The target was the C-terminal domain-containing protein of sporulation initiation factor Spo0A from Bacillota.

Target sequence: MDTAKAKKALKKLAKQKGISERAVRQEIEIAIQEAMKSPDPQAQAFWKSIPHKGEQPTPEEVITYIADMVKE

Starting binder, a nanobody numbered sequentially along its chain: EVQLVESGGGLVQPGGSLRLSCAASGSATIPLVSAWYRQAPGKGRELVAGINLLDETKYADSVKGRFTISRDNAKNTLYLQMNSLRPEDTAVYYCAFGVGFRRGYFLAPYWGQGTLVTVSS

Predicted starting complex, target first:
């Protein structure tokens, strides 16, 4: 999974909001963690489908994965 | 927790324009996907437009070329510019913040209360 576009988008977002990249990433991580708690079977299947290197997907991995879903 | 408040709806003549706004407040205002949906009387809710964090957009075929989704990240606000309005655009318009969108499924959405758009002569 190529996350270069997602990393660039996070830098741009941080600049636009006037906060650090770390703060942006932390906010997105919190949102992802809350969404992953959903008991909805479709939500659980969605999270299992995301390629990731660690124990859970990073913001960059999630952003990259869902980019194509918006295009559809 | 996030709260979404839509505004900008109203009565407009066919061919007219409106700009809808969706202001987000609360502790988690950075959605991975933002969207506008609409629901006409007696019909289901349908996707109108979506935008992701990469600024990539999707539009329903019925609104392409007439509607433009955009956002202002500094103000935590999502916009829908609606031009060349038609009577069939009459609906309650809802903004939604979420984490994913797949073939009519919007993952973990927060919804606004909606704003009514009426297009009638």
């Amino acid at each position: 999974m190529d996350t270069a576009k997602a990393k660039k988008a996070l830098k741009k977002l941080a600049k636009q909001k006037g906060i650090s990249e770390r703060a942006v990433r932390q906010e997105i991580e919190i949102a992802i963690q809350e969404a992953m708690k959903s008991p909805d079977p479709q939500a659980q299947a969605f999270w299992k489908s995301i390629p990731h290197k660690g124990e859970q997907p990073t913001p960059e991995e999630v952003i990259t994965y869902i980019a194509d879903m918006v295009k559809e | 927790e996030v709260q979404l408040v839509e505004s900008g709806g109203g009565l407009v003549q066919p061919g007219g324009s409106l700009r809808l706004s969706c202001a987000a407040s609360g502790s988690a205002t950075i959605p991975l996907v933002s969207a506008w949906y609409r629901q006409a009387p007696g019909k289901g809710r349908e996707l109108v437009a979506g935008i992701n964090l990469l600024d990539e957009t999707k539009y329903a075929d019925s609104v392409k070329g007439r509607f433009t989704i955009s956002r202002d990240n500094a103000k935590n606000t999502l916009y829908l510019q609606m031009n060349s309005l038609r009577p069939e655009d009459t609906a309650v318009y809802y903004c939604a913040f979420g984490v994913g969108f797949r073939r009519g499924y919007f993952l973990a959405p927060y919804w606004g209360q909606g704003t009514l758009v009426t297009v009638s002569s």

Every structure and every effect described here was computed by a structure prediction model, and none has been confirmed by experiment.

The first mutant carried three replacements in the starting binder, which served as the reference: L32->P in CDR1, N52->L in CDR2 and F101->V in CDR3. It was a poorer predicted binder. L32 had packed against the target's I28, V62, I63 and I66, whereas P32 met A9, L13 and I63. L52 kept N52's contact with V70 and added K71, and position 101 made only slight contact either way. The whole binder also shifted, and I30 lost K17, V24 and E27. Proline's smaller side chain may have filled the greasy pocket less well, but three changes came together and none can be blamed alone.

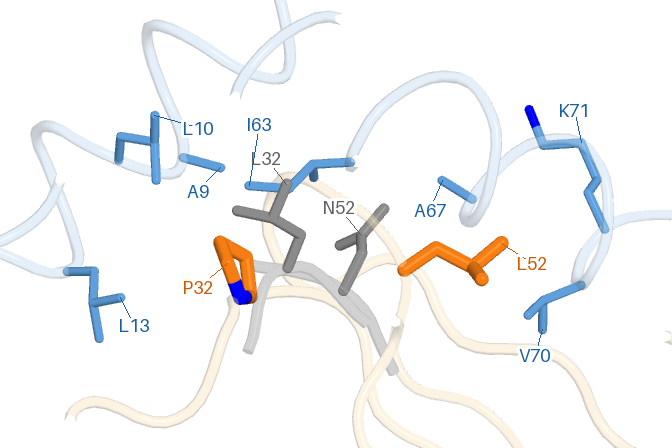
L32->P and N52->L, with the old binder laid onto the new pose: old side chains gray, new ones orange, and target residues A9, L10, L13, I63, A67, V70 and K71 blue. Only one of the repeated predictions is pictured each time, with dashes for its possible hydrogen bonds; some don't hold up in repeat predictions, and the text doesn't count them.

Next came L32->H in CDR1 with K58->Q in CDR2. This mutant, too, was a poorer predicted binder than the reference. H32 kept all of leucine's neighbors on the target and added I32, so a simple loss of contact there explains nothing. K58 had packed on V70 and E72 and hydrogen-bonded to the backbone of E72; Q58 only grazed V70. One likely factor is that histidine's polar ring suited the oily surroundings less than leucine did.

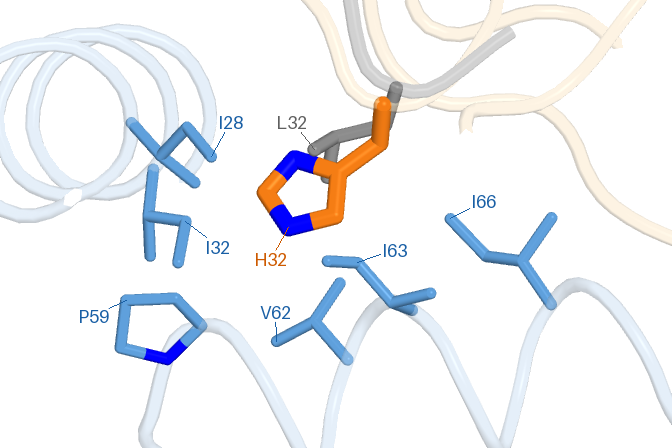
L32->H beside target residues I28, I32, P59, V62, I63 and I66.

Another mutant paired two CDR2 replacements, N52->L and K58->N. Its predicted binding was about level with the reference, which therefore stayed unchanged. L52 held on to V70 and gained the target's I66 and A67, as a larger nonpolar side chain might. N58, however, lost K58's contacts with V70 and E72, and nearby L54 and D55 let go of K5 and K12. The gains and losses may have offset each other.

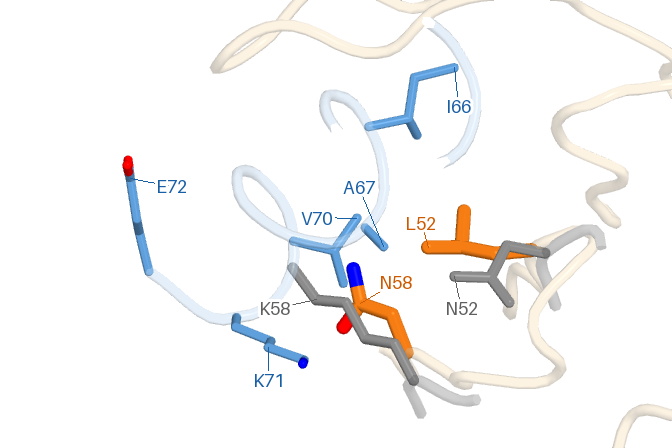
N52->L and K58->N beside target residues I66, A67, V70, K71 and E72.

A28->S in CDR1 was then combined with E56->L in CDR2. The result was a better predicted binder, and both replacements were carried into the new reference. S28 brushed the target's E27 and A31, where A28 had reached nothing steadily. E56 had formed a salt bridge with K71; L56 gave that up and packed on A67 instead. Leucine's nonpolar side chain plausibly suited A67, but the lost salt bridge makes the gain surprising, and the pair cannot be separated. Elsewhere, V99 gained F46 and L107 gained Q42.

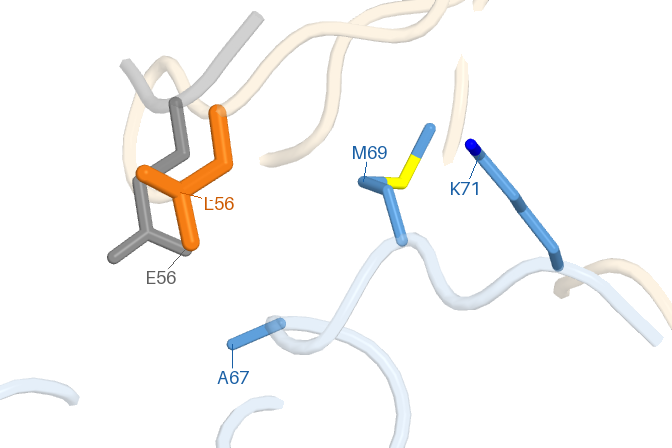
E56->L beside target residues A67, M69 and K71.

N52->T in CDR2 was tested alone. It made a better predicted binder, so T52 joined the reference, and here the credit belongs to a single replacement. N52's side chain had hydrogen-bonded to the backbone of the target's I66 and A67 and packed on M69. T52 gave up those bonds and packed on I66 and V70. The small, partly nonpolar threonine probably suited these two aliphatic residues better. L32, V33 and L54 also regained contacts with I28, I66 and K5.

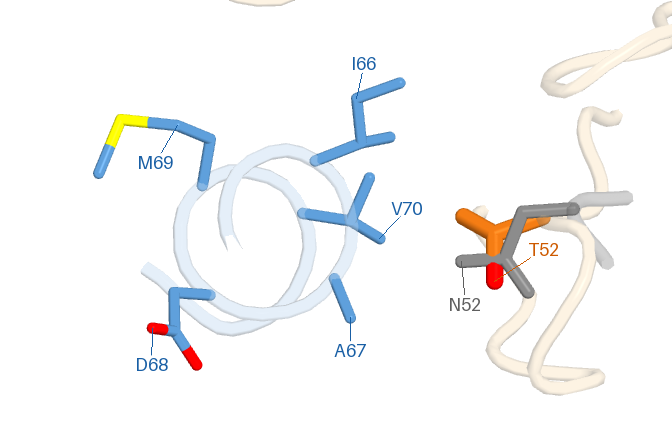
N52->T beside target residues I66, A67, D68, M69 and V70.

Three replacements followed together: L56->N in CDR2, with F101->Y and L107->P in CDR3. The mutant was a poorer predicted binder. N56 kept A67 and K71 and added V70, while Y101 packed on the target's M69 and V70 just as F101 had. The clear loss was at 107, where leucine had packed on Q42, A43 and F46 and proline held nothing steadily. Proline's smaller side chain may have left that surface uncovered, though the test does not isolate it.

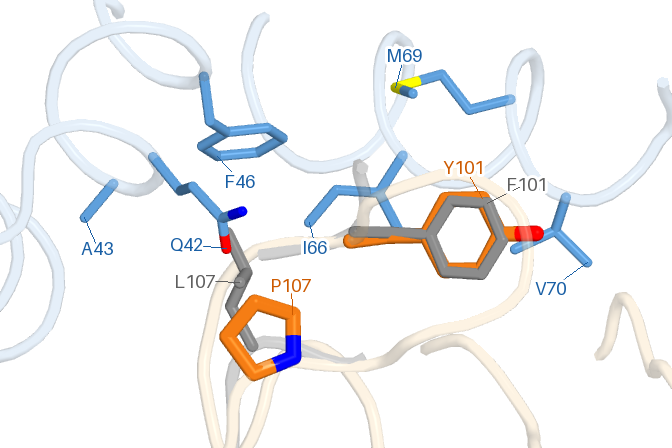
F101->Y and L107->P beside target residues Q42, A43, F46, I66, M69 and V70.

L107->Y in CDR3 was a lone replacement. Predicted binding was poorer than the reference's, and this time position 107 was solely responsible. Y107 kept the target's A43 but lost Q42 and F46, and neighboring R102 lost its hydrogen bond to Q42. Tyrosine's larger, partly polar side chain was probably a worse match for this mostly nonpolar patch than leucine.

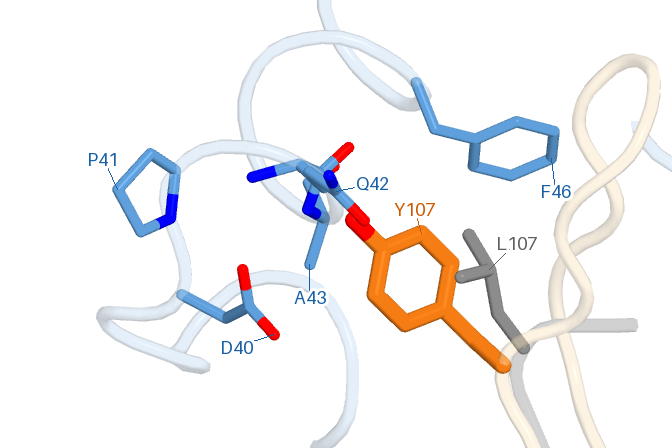
L107->Y beside target residues D40, P41, Q42, A43 and F46.

I30->G in CDR1 was joined with L107->P in CDR3. This was a far poorer predicted binder. I30 had packed on five target residues, L13, K17, V24, E27 and I28; G30 merely touched K17. P107 retained F46 but not Q42 or A43. Glycine has no side chain to cover the helices, which probably accounts for part of the loss, with the proline as a possible contributor.

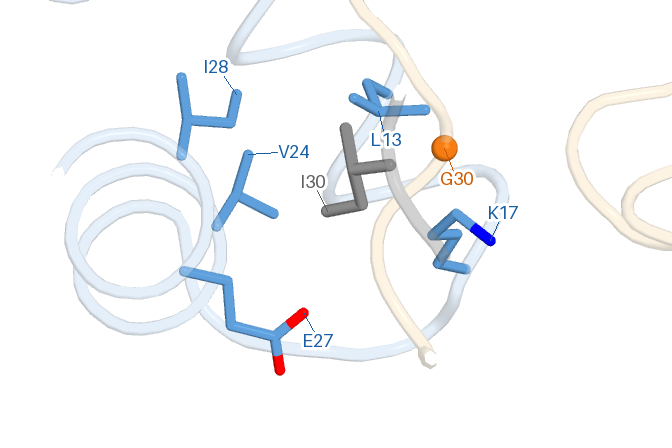
I30->G beside target residues L13, K17, V24, E27 and I28.

K58->D in CDR2 came with L107->I and P109->G in CDR3. The mutant was a poorer predicted binder. I107 still packed on the target's A43 and F46 and exchanged Q42 for W47, so leucine's near twin looked acceptable by contacts alone. D58 lost a slight touch on V70, and position 109 met nothing steadily before or after. T52, V99 and F101 each dropped a contact, with V70, A35 and M69 respectively. The contacts do not show which replacement did the harm.

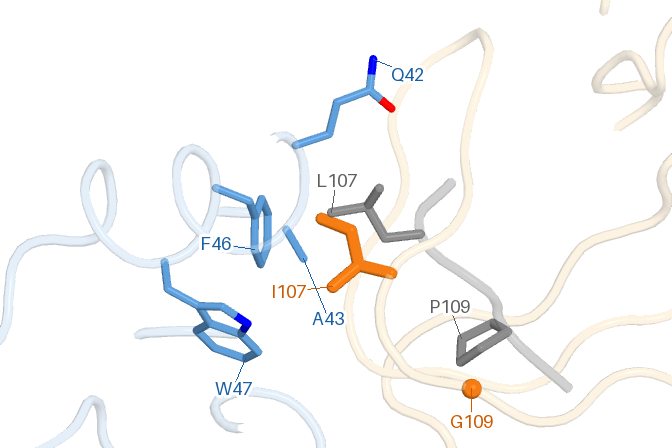
L107->I and P109->G beside target residues Q42, A43, F46 and W47.

Two CDR2 replacements, L54->I and K58->T, were made together. Here the predicted binder was far poorer than the reference. L54 had packed on the target's K5, I63 and A67; I54 kept only A67 and picked up A9. T58 grazed V70 much as K58 had. Isoleucine is as greasy as leucine but differently branched, so shape rather than polarity may have been the problem at 54, if that replacement was the main cause.

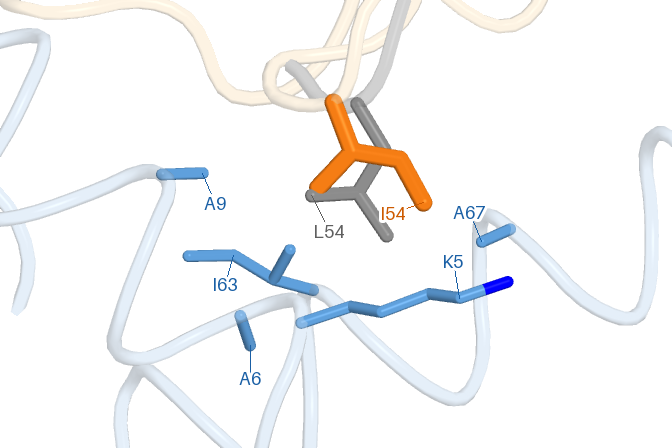
L54->I beside target residues K5, A6, A9, I63 and A67.

L32->F in CDR1 was combined with L53->I and L56->A in CDR2. The mutant turned out to be a far poorer predicted binder. F32 kept every target neighbor of L32 and added I32, and I53 kept I63 and added L13. A56, by contrast, lost A67 and K71 and only skimmed V70. Alanine was probably too short to replace leucine there, but the size of the drop is not explained by that alone. V33 and L54 also lost I66 and K5.

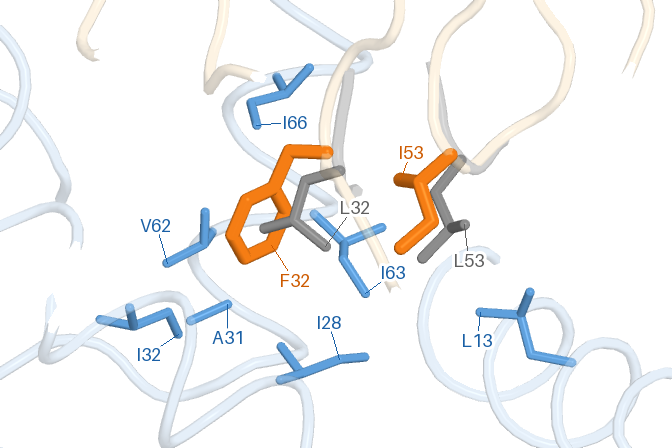
L32->F and L53->I beside target residues L13, I28, A31, I32, V62, I63 and I66.

L107->R in CDR3 was another single replacement. It gave a far poorer predicted binder. All of L107's packing on the target's Q42, A43 and F46 disappeared, and R107 found no steady partner. A charged side chain is costly to bury against nonpolar residues such as A43 and F46, which is the likely reason. R102 also lost its hydrogen bond to Q42.

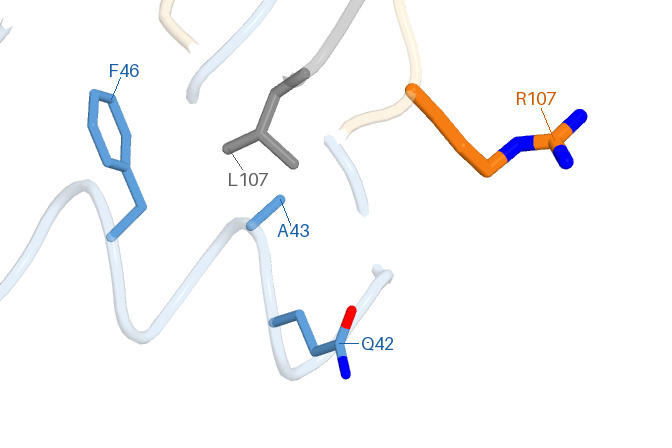
L107->R beside target residues Q42, A43 and F46.

T29->F in CDR1, L56->D in CDR2 and F106->L in CDR3 were introduced together. This was a better predicted binder, and all three entered the reference. F29 packed on the target's A31, where T29 had only brushed E27. D56 exchanged leucine's packing on A67 and K71 for a salt bridge with K71, and S28 gained a hydrogen bond to E27. L106 lost a faint touch on V70. The opposite charges of D56 and K71 offer a plausible reason, but F29 may deserve as much credit.

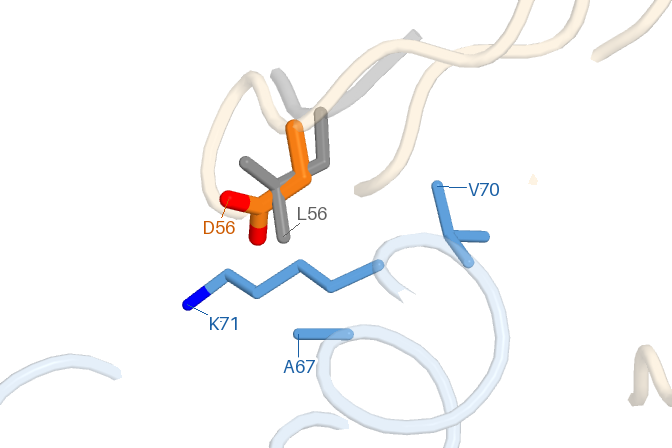
L56->D beside target residues A67, V70 and K71.

D56->N in CDR2 was then paired with R102->G in CDR3. Predicted binding became poorer. N56 packed on the target's A67, V70 and K71 yet lost the salt bridge with K71, and G102 gave up packing on F46 for a light touch on M69. Y105 also lost its hydrogen bond to D40. Asparagine carries no charge to pair with the lysine, which may be part of the cause; the loss of R102's side chain may be another.

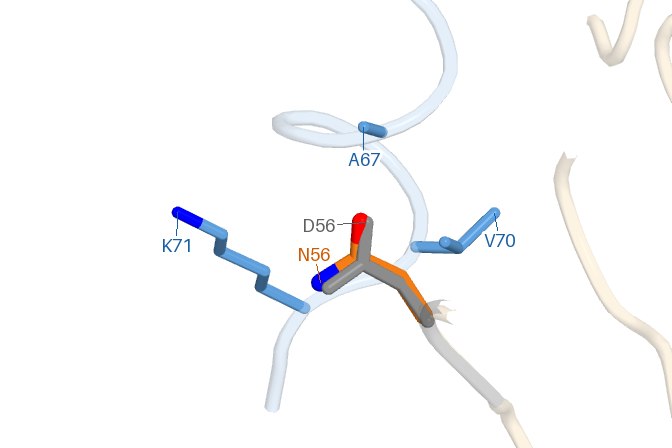
D56->N beside target residues A67, V70 and K71.

Two neighbors in CDR3 changed together, F101->Y and R102->T. The mutant was a better predicted binder, and Y101 and T102 were both carried forward. Y101 packed on the target's M69 and V70, exactly as F101 had. T102 kept R102's contact with F46 and added M69, while Y105 gained A43. A small, uncharged threonine may sit more easily beside F46 and M69 than arginine, though the pair was never separated.

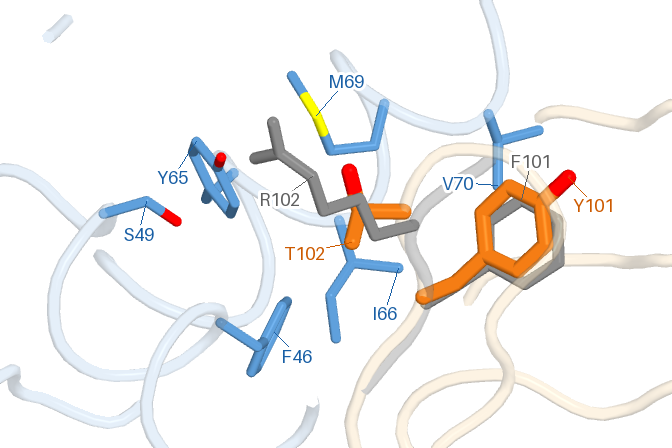
F101->Y and R102->T beside target residues F46, S49, Y65, I66, M69 and V70.

D56->E in CDR2 was tried with Y105->V in CDR3. The two left predicted binding about where it was, and the reference was kept. E56 formed salt bridges with both K5 and K71 of the target, as its longer acidic side chain might allow. V105, however, lost the hydrogen bond to D40 and the packing on Q42 and A43, and T102 lost F46 and M69. Gains at one end may have paid for losses at the other.

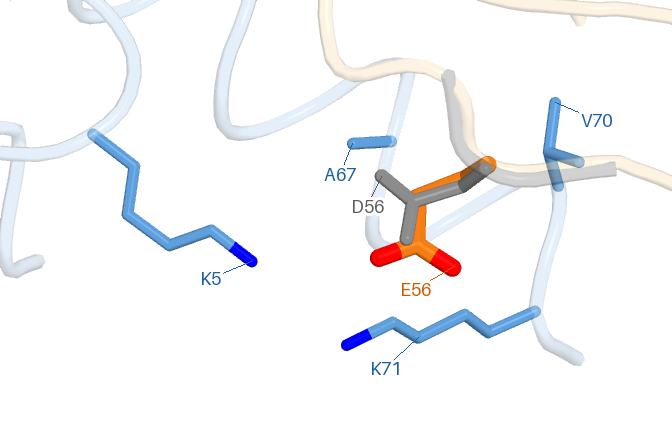
D56->E beside target residues K5, A67, V70 and K71.

F29->S in CDR1 was combined with G100->R in CDR3. The outcome was a far poorer predicted binder. S29 lost the packing on the target's A31 and only touched K17 and E27, while S28 let go of E27 altogether. R100 actually gained packing on F46 and M69, so more contact did not mean better predicted binding. Serine is probably too small and polar to replace phenylalanine against A31, but the arginine's share is unknown.

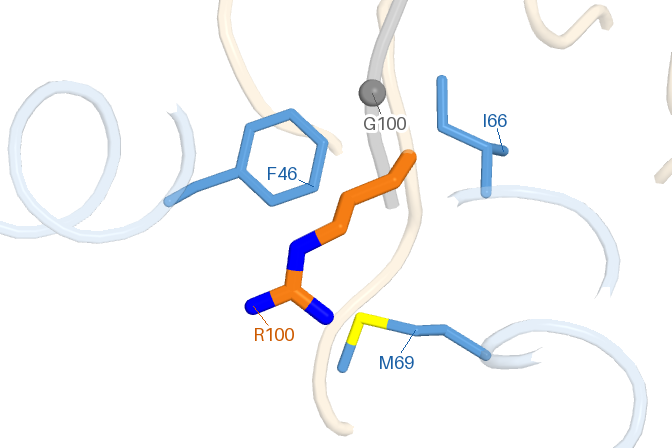
G100->R beside target residues F46, I66 and M69.

Two CDR3 replacements, Y101->F and R103->G, were made next. They produced a poorer predicted binder. F101 kept the target's V70 but lost M69, and G103 lost a slight touch on E72. Y105 also lost A43. Removing arginine's positive charge near acidic E72 may have hurt, but the effect of the missing tyrosine hydroxyl cannot be told apart from it.

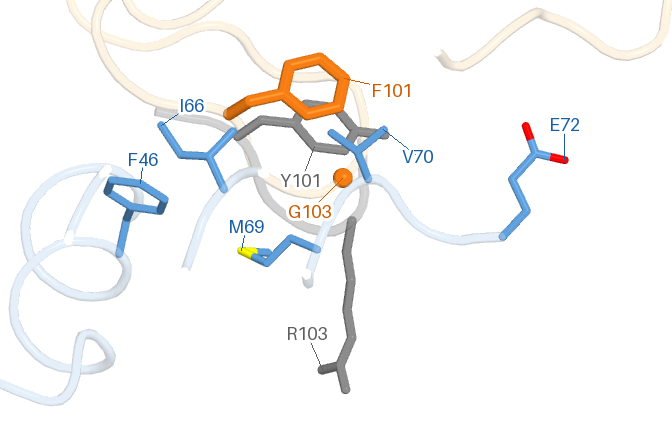
Y101->F and R103->G beside target residues F46, I66, M69, V70 and E72.

Y101->H and Y105->D, both in CDR3, were tested as a pair. The mutant was a far poorer predicted binder. H101 replaced firm packing on the target's M69 and V70 with glancing touches, and D105 lost the hydrogen bond to D40 along with the packing on Q42 and A43. An aspartate near D40 puts two negative charges close together, a likely part of the penalty.

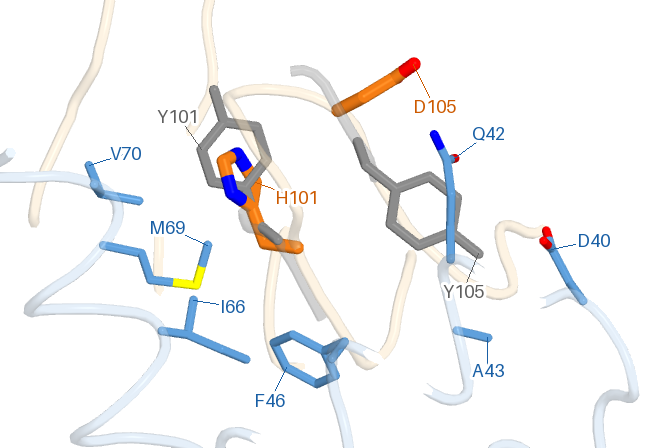
Y101->H and Y105->D beside target residues D40, Q42, A43, F46, I66, M69 and V70.

The best design overall was therefore the mutant that brought in Y101 and T102. It differed from the starting binder by A28->S, T29->F, N52->T, E56->D, F101->Y, R102->T and F106->L, and was a far better predicted binder than the start.

Final binder: EVQLVESGGGLVQPGGSLRLSCAASGSSFIPLVSAWYRQAPGKGRELVAGITLLDDTKYADSVKGRFTISRDNAKNTLYLQMNSLRPEDTAVYYCAFGVGYTRGYLLAPYWGQGTLVTVSS

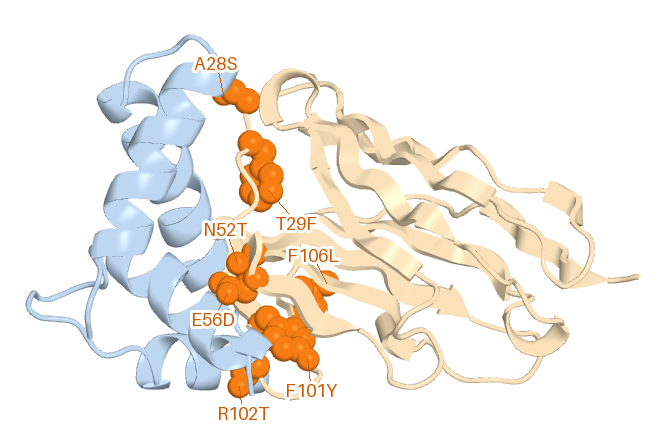
The whole final complex, with the target pale blue, the binder pale orange, and the side chains that differ from the start shown as orange spheres.

What does this target want from a binder? The predictions favor nonpolar side chains over its greasy helical surface, with a few polar or charged partners around them. The firmest lesson is at 107: leucine covered A43 with F46 or W47, and tyrosine and arginine were each worse alone. Proline and isoleucine appeared only in poorer combinations. At 52, threonine beat asparagine on its own, beside I66 and V70.

The other lessons are less certain, because edits came together. Leucine at 32 and 54 and isoleucine at 30 are worth keeping, since every mutant that changed them was poorer. Phenylalanine at 29 looks useful against A31. At 56, an acid can pair with K71, and both aspartate and glutamate served in the later designs; leucine also appeared in an improved design, so the salt bridge is helpful rather than indispensable. Tyrosine at 101, threonine at 102 and tyrosine at 105 formed a good CDR3 set around M69, V70, F46, Q42 and D40, though valine at 105 was tolerated alongside glutamate at 56. The predictions advise against charge at 107, and they give reason for caution about glycine at 30 and a second acid near D40.